Scientist: The surface in question is a greasy groove on the target, the ribonuclease VapC from Hyphomicrobiales, lined by helices and edged with polar and charged residues. The binder covering it is an 81-residue minibinder. These are the two sequences.

Target, VapC: MAYLLDVSVVIALIDRTHIGHDAANLWFADARPRGWATCPIVENGVVRIMSQSSYPNAQASPAVVAAALQQLCRLPAHEFWPDGLSLTSSTLFDLQALSSAHHVTDMYLLGLAAAHDGKLATFDRRLRTEAVQNGPQHIEIIA

Starting binder: SDAEEAFSPANLAKAARLAKRFLKELGLPKVTEEQKRRIVEIVERKGGKFAKNPGKLRLYVLAYADDPDKFEAAVRELNRQ

Predicted structure:
Amino acid sequence: MAYLLDVSVVIALIDRTHIGHDAANLWFADARPRGWATCPIVENGVVRIMSQSSYPNAQASPAVVAAALQQLCRLPAHEFWPDGLSLTSSTLFDLQALSSAHHVTDMYLLGLAAAHDGKLATFDRRLRTEAVQNGPQHIEIIA
Amino acid sequence: SDAEEAFSPANLAKAARLAKRFLKELGLPKVTEEQKRRIVEIVERKGGKFAKNPGKLRLYVLAYADDPDKFEAAVRELNRQ
């Protein structure tokens, strides 16, 4: 059983200035040996967000952020998971339960974790799981 | 000026101590002791802007500890900004 890390968890791992840095790294030290994953949406999101000029913490160029992410992904037990689900055609998703534009990506990532028999690791205690089949079984909240 | 402050001996020494700490904390198994020494030497010469931004230093160390030539190039670019 492996953990798909959402964007904010990966950012917290690599950015010492992020409010969740200590919590993410403490959790990751315990969880990482069980297996952990990134996917294209998460990797692209990390590089884009941290490289924006408005990013308030350890901002850097896309090249620096991508290089830092690359080194993180070389730690043991990492898997890369392609975005191999369709939000609109996979039976894992209940489209009528999609109620907020802000949560669409989170629900997709939860579905991807479910498809891999894993869990989405997130800080978001309010993450809605109704749109994903067996959603509550596939979420890991980092405290 | 901010550029003069960034290259003060105190700021360079602080940045170098931080770089040594982050190299230990990150536990990068494929980074050799020679690479670590070169990273610290680059910070001792050019890393003063990191003294007040430890998060940025940690990110740069994570990104390039295994390639000190790329680390030096990235620091040079930072100093041009």
């Amino acid at each position: 059983m492996a953990y798909l890390l959402d964007v904010s968890v990966v950012i917290a791992l690599i950015d010492r200035t992020h409010i969740g840095h200590d919590a993410a790294n403490l959790w990751f030290a315990d969880a990482r040996p069980r297996g952990w994953a990134t996917c294209p949406i998460v990797e692209n999101g990390v590089v884009r967000i941290m490289s924006q000029s408005s990013y308030p913490n350890a901002q850097a160029s896309p090249a620096v952020v991508a290089a830092a992410l690359q080194q993180l992904c070389r730690l043991p037990a990492h898997e890369f998971w392609p975005d191999g689900l369709s939000l609109t055609s996979s039976t894992l998703f209940d489209l009528q339960a999609l109620s907020s534009a802000h949560h669409v990506t989170d629900m997709y990532l939860l579905g991807l974790a479910a498809a891999h028999d894993g869990k989405l690791a997130t800080f978001d205690r309010r993450l809605r799981t109704e749109a994903v089949q067996n959603g509550p079984q596939h979420i890991e909240i980092i405290a | 000026s901010d550029a003069e402050e960034a290259f003060s001996p105190a700021n360079l020494a602080k940045a170098a101590r931080l770089a040594k700490r982050f190299l230990k904390e990150l536990g990068l198994p494929k980074v050799t002791e020679e690479q670590k020494r070169r990273i610290v030497e680059i910070v001792e010469r050019k890393g003063g802007k990191f003294a007040k931004n430890p998060g940025k230093l940690r990110l740069y160390v994570l990104a390039y500890a295994d390639d000190p030539d790329k680390f030096e190039a990235a620091v040079r670019e930072l100093n041009r900004q």

How does the binder sit there? And is any of this measured?

Colleague: No experiment stands behind any of it: the structures and the binding outcomes alike are computational predictions. In the starting model, binder helix 5 does most of the work. Its Leu59, Leu62 and Ala63 cover target residues Ile14, Val64, Ala67 and Ala68. Around that greasy centre, binder Arg58 and Phe22 lie against target Arg16, and binder Asp66 pairs with target Arg74 and hydrogen-bonds to Gln71.

Scientist: Start with binder helix 2. What does F22Y do?

Colleague: The variant ranks better, so it becomes the running best. Phe22 packs against target Arg16, and Tyr22 does the same. Two contacts elsewhere drop out, Leu59 with Ile14 and Tyr64 with Val64, so the contacts don't explain the gain. Tyrosine's added hydroxyl may simply suit a spot beside a charged residue.

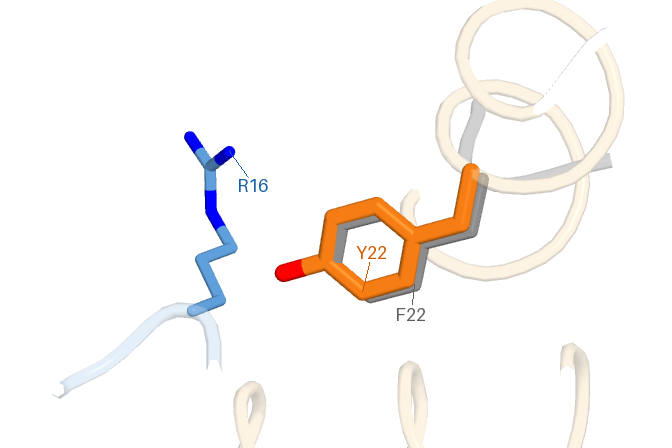
Close-up of F22Y near target Arg16, with the old side chain in gray, the new one in orange and the target's residue in blue. Here and below, any dashes link polar atoms that lie close in one sampled model; the text follows the consensus of the predictions, so the two can differ.

Scientist: On helix 5, what about L62A?

Colleague: It is a far poorer predicted binder, and the running best stays. Leu62 covers target Ile14, Ala68 and Gln71; Ala62 hardly reaches Gln71. The likely reason is size: alanine is too small to fill the space leucine occupies.

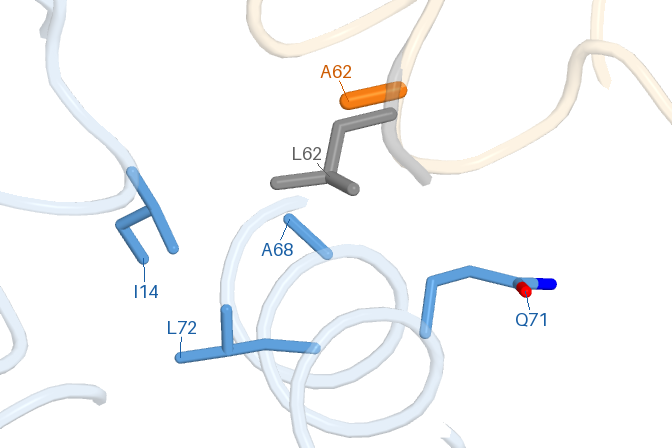
Close-up of L62A, with target residues Ile14, Ala68, Gln71 and Leu72.

Scientist: And its neighbour, A63E?

Colleague: This variant ranks far worse and is dropped. Ala63 nestles against target Ala67 and Ala68, whereas the model cannot place Glu63 reliably. A bulky, charged side chain probably doesn't suit a tight, nonpolar spot.

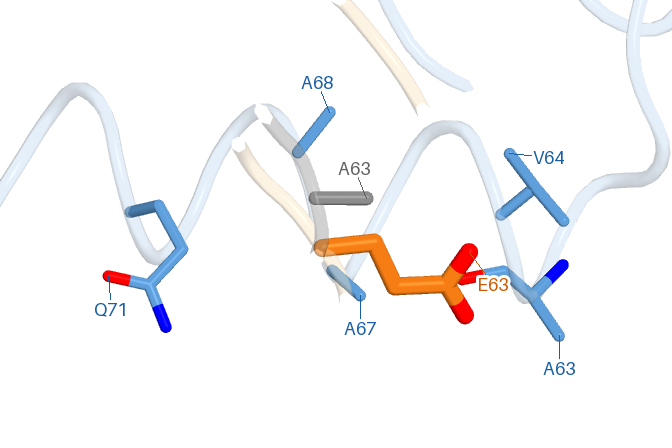
Close-up of A63E, with target residues Ala63, Val64, Ala67, Ala68 and Gln71.

Scientist: Now a pair, R58L + D66T, on helix 5 and the loop after it?

Colleague: The pair is expected to be a much weaker binder, so the running best is unchanged. Arg58 hydrogen-bonds to the backbone of target Leu13 and Ile14 and lies along Arg16, despite the like charges. Asp66 hydrogen-bonds to Gln71 and forms a salt bridge with Arg74. Neither replacement is placed with confidence. Losing those polar contacts plausibly hurts, but the pair can't show which loss matters more.

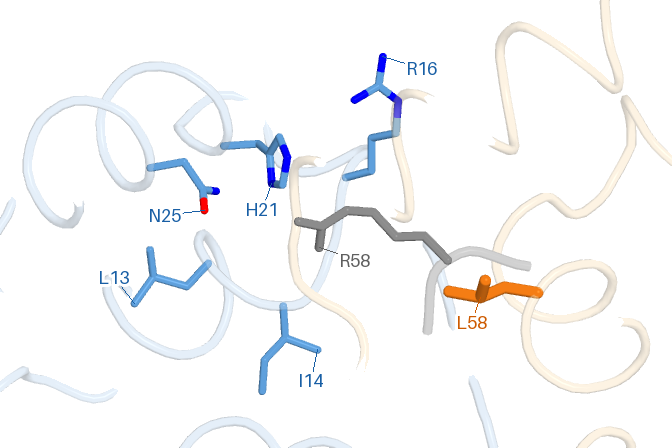
Close-up of R58L, laid onto the earlier design's pose, with target residues Leu13, Ile14, Arg16, His21 and Asn25.

Scientist: In the loop after helix 2, what does L28W do?

Colleague: It is a better predicted binder and becomes the running best, alongside F22Y. Leu28 only grazes target Leu75, while Trp28 packs against both Gln71 and Leu75. Nearby, Pro29 now touches Gln71 and the backbone of Ala63 hydrogen-bonds to it, though Arg58 loses its bond to the backbone of Leu13. The larger aromatic surface probably helps by covering more of this edge.

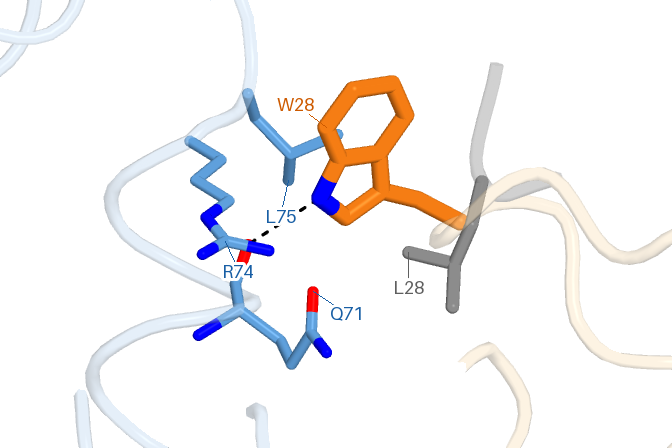
Close-up of L28W, with target residues Gln71, Arg74 and Leu75.

Scientist: Back on helix 5, L59A?

Colleague: The variant ranks far worse and goes no further. Leu59 reaches target Ile14, Met50, Val64 and Ala68, more of the groove than any other binder side chain. Ala59 has no reliable placement there, and it is probably too short to fill the gap.

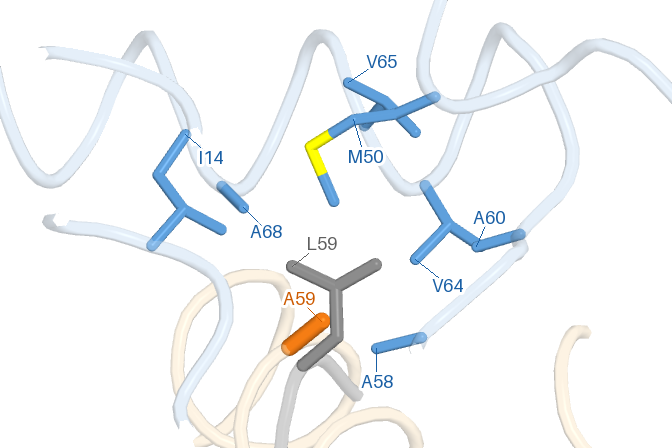
Close-up of L59A, with target residues Ile14, Met50, Ala58, Ala60, Val64, Val65 and Ala68.

Scientist: Does A63E fare differently now that Trp28 is present?

Colleague: No, it is again a far poorer predicted binder, and the running best holds. Ala63 still sits on target Ala67 and Ala68, now with its backbone bonded to Gln71. Glu63 again has no dependable position, which fits the same clash of size and charge with a nonpolar spot.

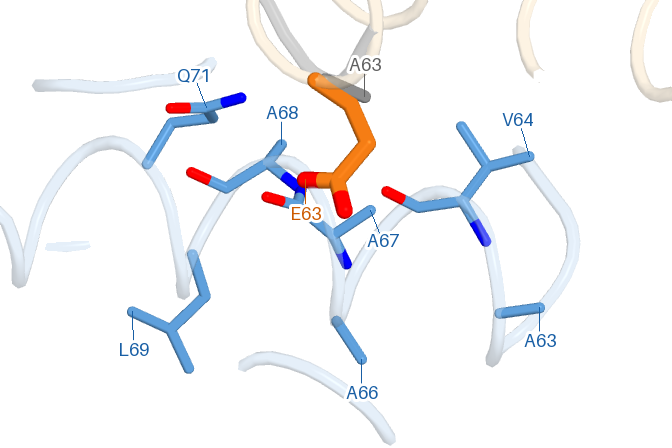
Close-up of A63E on the background with Trp28, laid onto the earlier design's pose, with target residues including Val64, Ala67, Ala68 and Gln71.

Scientist: Next to Trp28, what about P29H?

Colleague: It is expected to be a weaker binder, so Pro29 stays. Pro29 packs against target Gln71; His29 does too, and adds a hydrogen bond to that residue's backbone. The backbone bond from Ala63 to Gln71 disappears, however. One bond seems to be traded for another, which doesn't fully explain the drop.

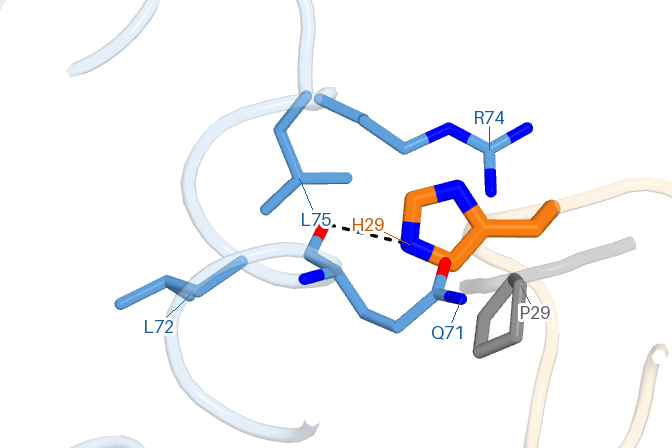
Close-up of P29H, with target residues Gln71, Leu72, Arg74 and Leu75.

Scientist: At the groove again, L59R?

Colleague: That variant ranks far worse and is not kept. Leu59's contacts with Ile14, Met50, Val64 and Ala68 give way to an arginine the model cannot settle. Burying a positive charge among nonpolar side chains is probably costly.

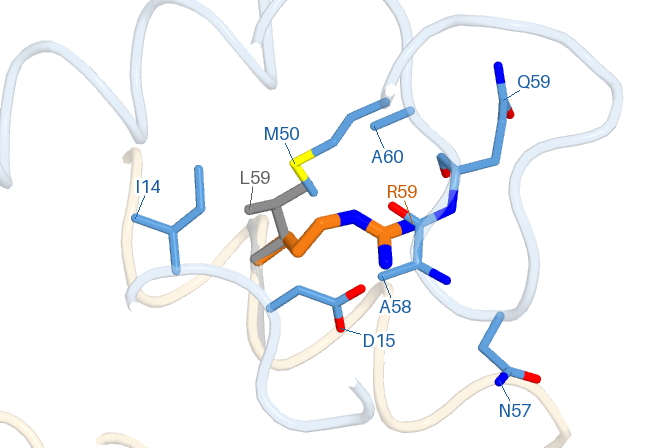
Close-up of L59R, laid onto the earlier design's pose, with target residues including Ile14, Met50, Ala58 and Gln59.

Scientist: Another helix 5 pair, G55A + Y60P?

Colleague: Together they make a far poorer predicted binder, and the running best stands. Gly55 only brushes target Thr17 and Ala58, and Ala55 makes no lasting contact. Pro60 still touches Val64 as Tyr60 does, but Tyr22 loses Arg16 and Lys56 loses its hydrogen bond to the backbone of Gln59. Proline tends to disrupt helices, a plausible cause, though the pair doesn't isolate it.

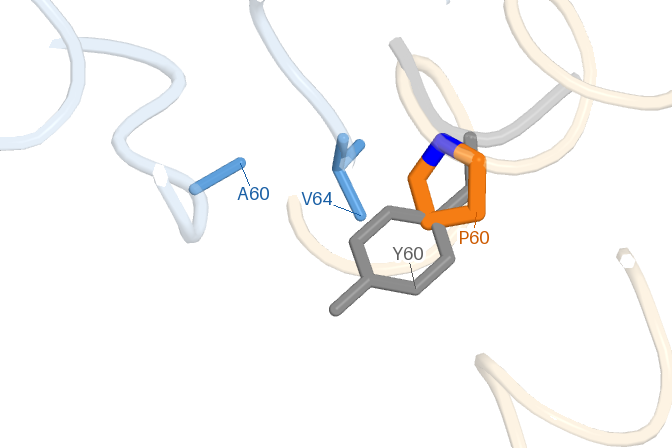
Close-up of Y60P, with target residues Ala60 and Val64.

Scientist: And Y60N on its own?

Colleague: It also ranks far worse, so Tyr60 remains. Tyr60 packs against target Val64, which Asn60 scarcely meets, and Lys56 again loses its bond to the backbone of Gln59. A small polar side chain is probably a poor partner for valine.

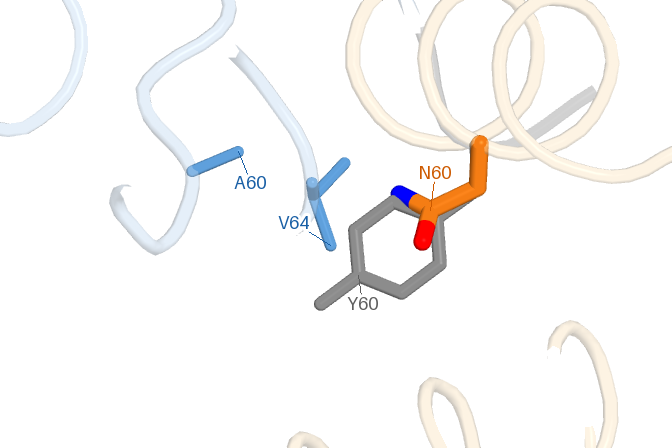
Close-up of Y60N, with target residues Ala60 and Val64.

Scientist: What of K30W + R58Y, one in the loop and one on helix 5?

Colleague: This pair is expected to be a stronger binder, and both substitutions join the running best. Lys30 has no lasting contact, while Trp30 packs against target Arg74 and Leu75 and hydrogen-bonds to Gln71. Arg58 faces the like charge of Arg16; Tyr58 still packs there and adds Ile14 and His21. Pro29 and the backbone of Ala63 both lose Gln71. Swapping two positive charges for aromatic surface beside target arginines may explain the gain, but the credit is shared.

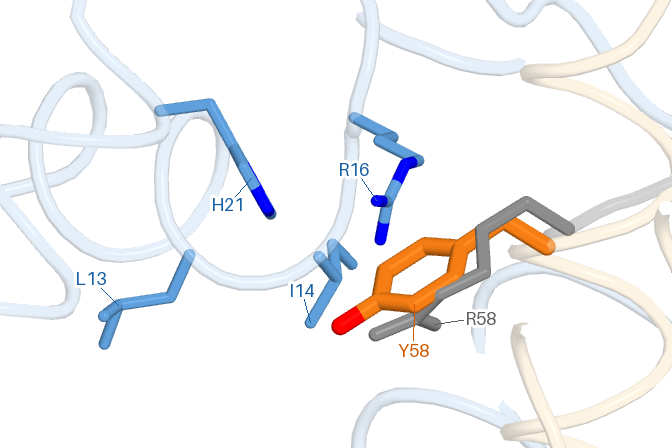
Close-up of R58Y, with target residues Leu13, Ile14, Arg16 and His21.

Scientist: Does a larger ring work in the groove, as in L62Y?

Colleague: It ranks about level with the running best, which is kept. Leu62 packs against target Ile14 and Ala68; Tyr62 holds both and adds Gln71 and Leu72. Meanwhile Trp28 loses Leu72, so the extra reach may be partly offset.

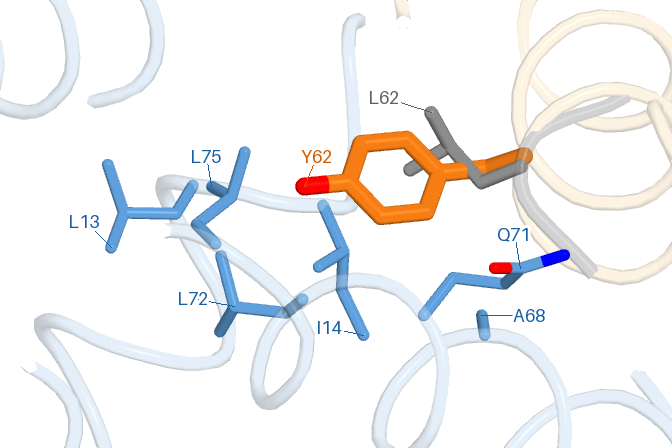
Close-up of L62Y, with target residues Leu13, Ile14, Ala68, Gln71, Leu72 and Leu75.

Scientist: Then G55R + D66T?

Colleague: The pair ranks worse and is set aside. Arg55 gains plenty over Gly55, packing against target Thr17, Asn57 and Ala58 and hydrogen-bonding to the backbone of Pro56. Thr66, however, gives up Asp66's hydrogen bond to Gln71 and its salt bridge with Arg74. Losing that charge pairing may outweigh the gains, though the two effects aren't separated.

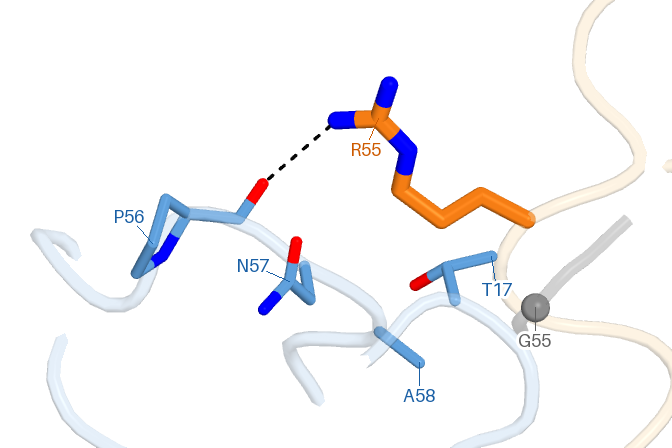
Close-up of G55R, with target residues Thr17, Pro56, Asn57 and Ala58.

Scientist: A63E once more, with Trp30 and Tyr58 in place?

Colleague: It is still expected to be a far weaker binder, and Ala63 stays. Contact with target Ala67 and Ala68 is replaced by a glutamate of uncertain position. The same inference holds on this third background: the spot is too tight and nonpolar for it.

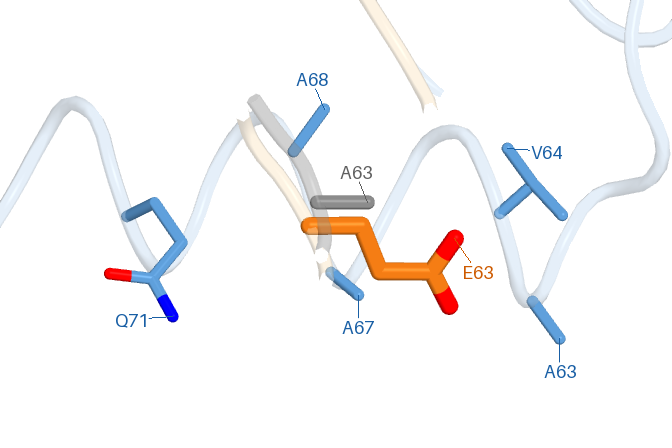
Close-up of A63E on the background with Trp30 and Tyr58, with target residues Ala63, Val64, Ala67, Ala68 and Gln71.

Scientist: And Y60W, which keeps an aromatic ring?

Colleague: It is a poorer predicted binder, so the running best is unchanged. Trp60 packs against target Val64 just as Tyr60 does, but Lys56 loses its hydrogen bond to the backbone of Gln59. The bulkier ring may disturb its surroundings.

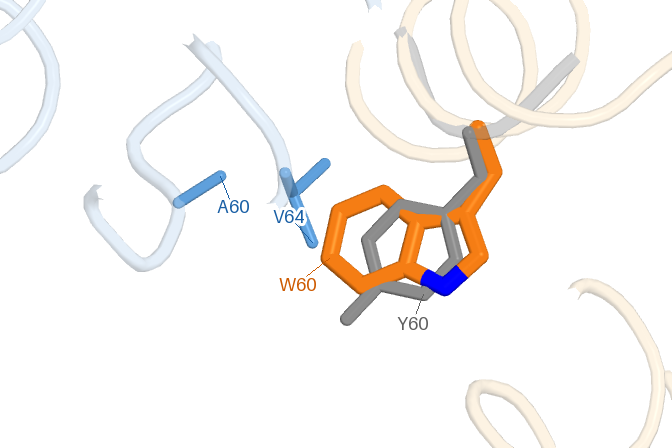
Close-up of Y60W, with target residues Ala60 and Val64.

Scientist: In the loop, W30D?

Colleague: This one ranks worse, and Trp30 is retained. Trp30's packing against target Arg74 and Leu75 and its bond to Gln71 all vanish, and Asp30 makes no lasting contact in their place. Aspartate is probably too small to cover this edge, even with an arginine nearby.

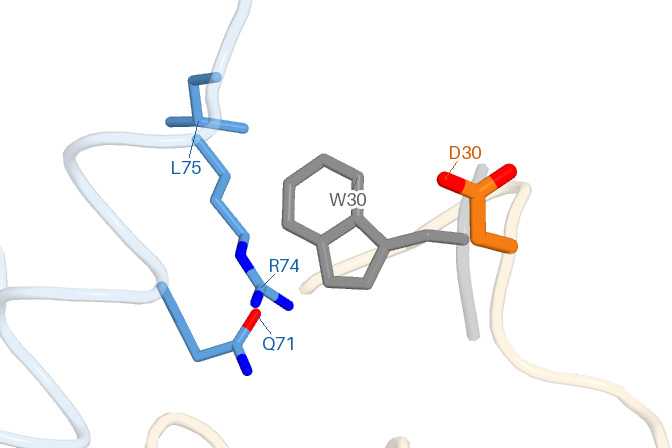
Close-up of W30D, with target residues Gln71, Arg74 and Leu75.

Scientist: Finally, E25D on helix 2?

Colleague: There is no real change in rank, and the running best stays as it is. Glu25 forms a salt bridge with target Arg16, which the shorter Asp25 doesn't keep. That contact seems to add little to the prediction.

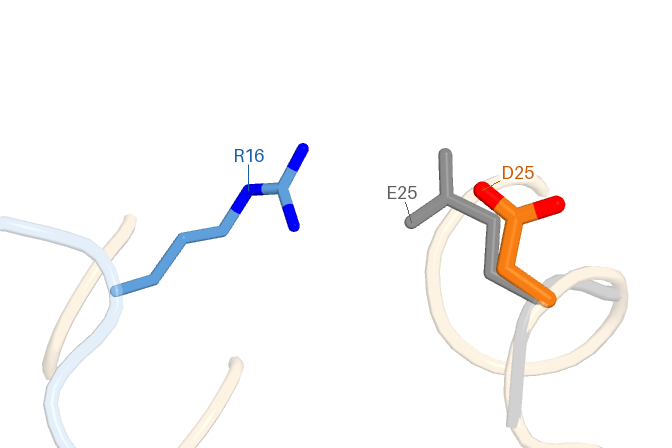
Close-up of E25D, with target residue Arg16.

Scientist: So which design comes out on top?

Colleague: The one carrying F22Y, L28W, K30W and R58Y. It ranks far better than the starting design, and its interface is modelled with confidence.

Overall best binder: SDAEEAFSPANLAKAARLAKRYLKELGWPWVTEEQKRRIVEIVERKGGKFAKNPGKLYLYVLAYADDPDKFEAAVRELNRQ

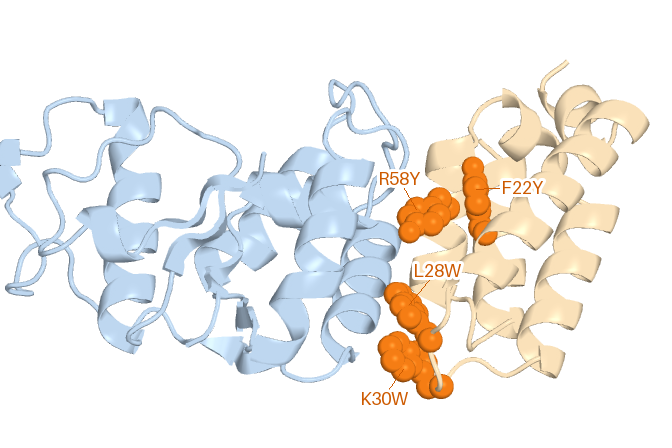
The whole final complex, with the target in pale blue, the binder in pale orange and the side chains that differ from the start as orange spheres.

Scientist: What does this target want from a binder, then?

Colleague: The predictions favor a nonpolar centre on helix 5. Position 59 wants leucine, which fills the groove between target Ile14, Met50, Val64 and Ala68; alanine and arginine both fail there in the models. Position 62 needs bulk: leucine and tyrosine rank alike, alanine far behind. Position 63 wants to stay small against Ala67 and Ala68, since glutamate ranks far worse on every background tried. At position 60, tyrosine is favored over tryptophan and, more clearly, asparagine; proline also looks bad, though only tested in a pair.

Scientist: And around the edge?

Colleague: Aromatic side chains are favored. Trp28 covers Gln71 and Leu75, and Tyr22 lies on Arg16. Trp30 beats aspartate at its position, but its advantage over lysine, like that of Tyr58 over arginine, rests on one paired variant. Keeping Asp66 opposite Arg74 looks prudent, though its loss was only seen alongside other substitutions. What to avoid is clearest at the centre: charge at 59 or 63, and side chains too small to fill the groove at 59 or 62.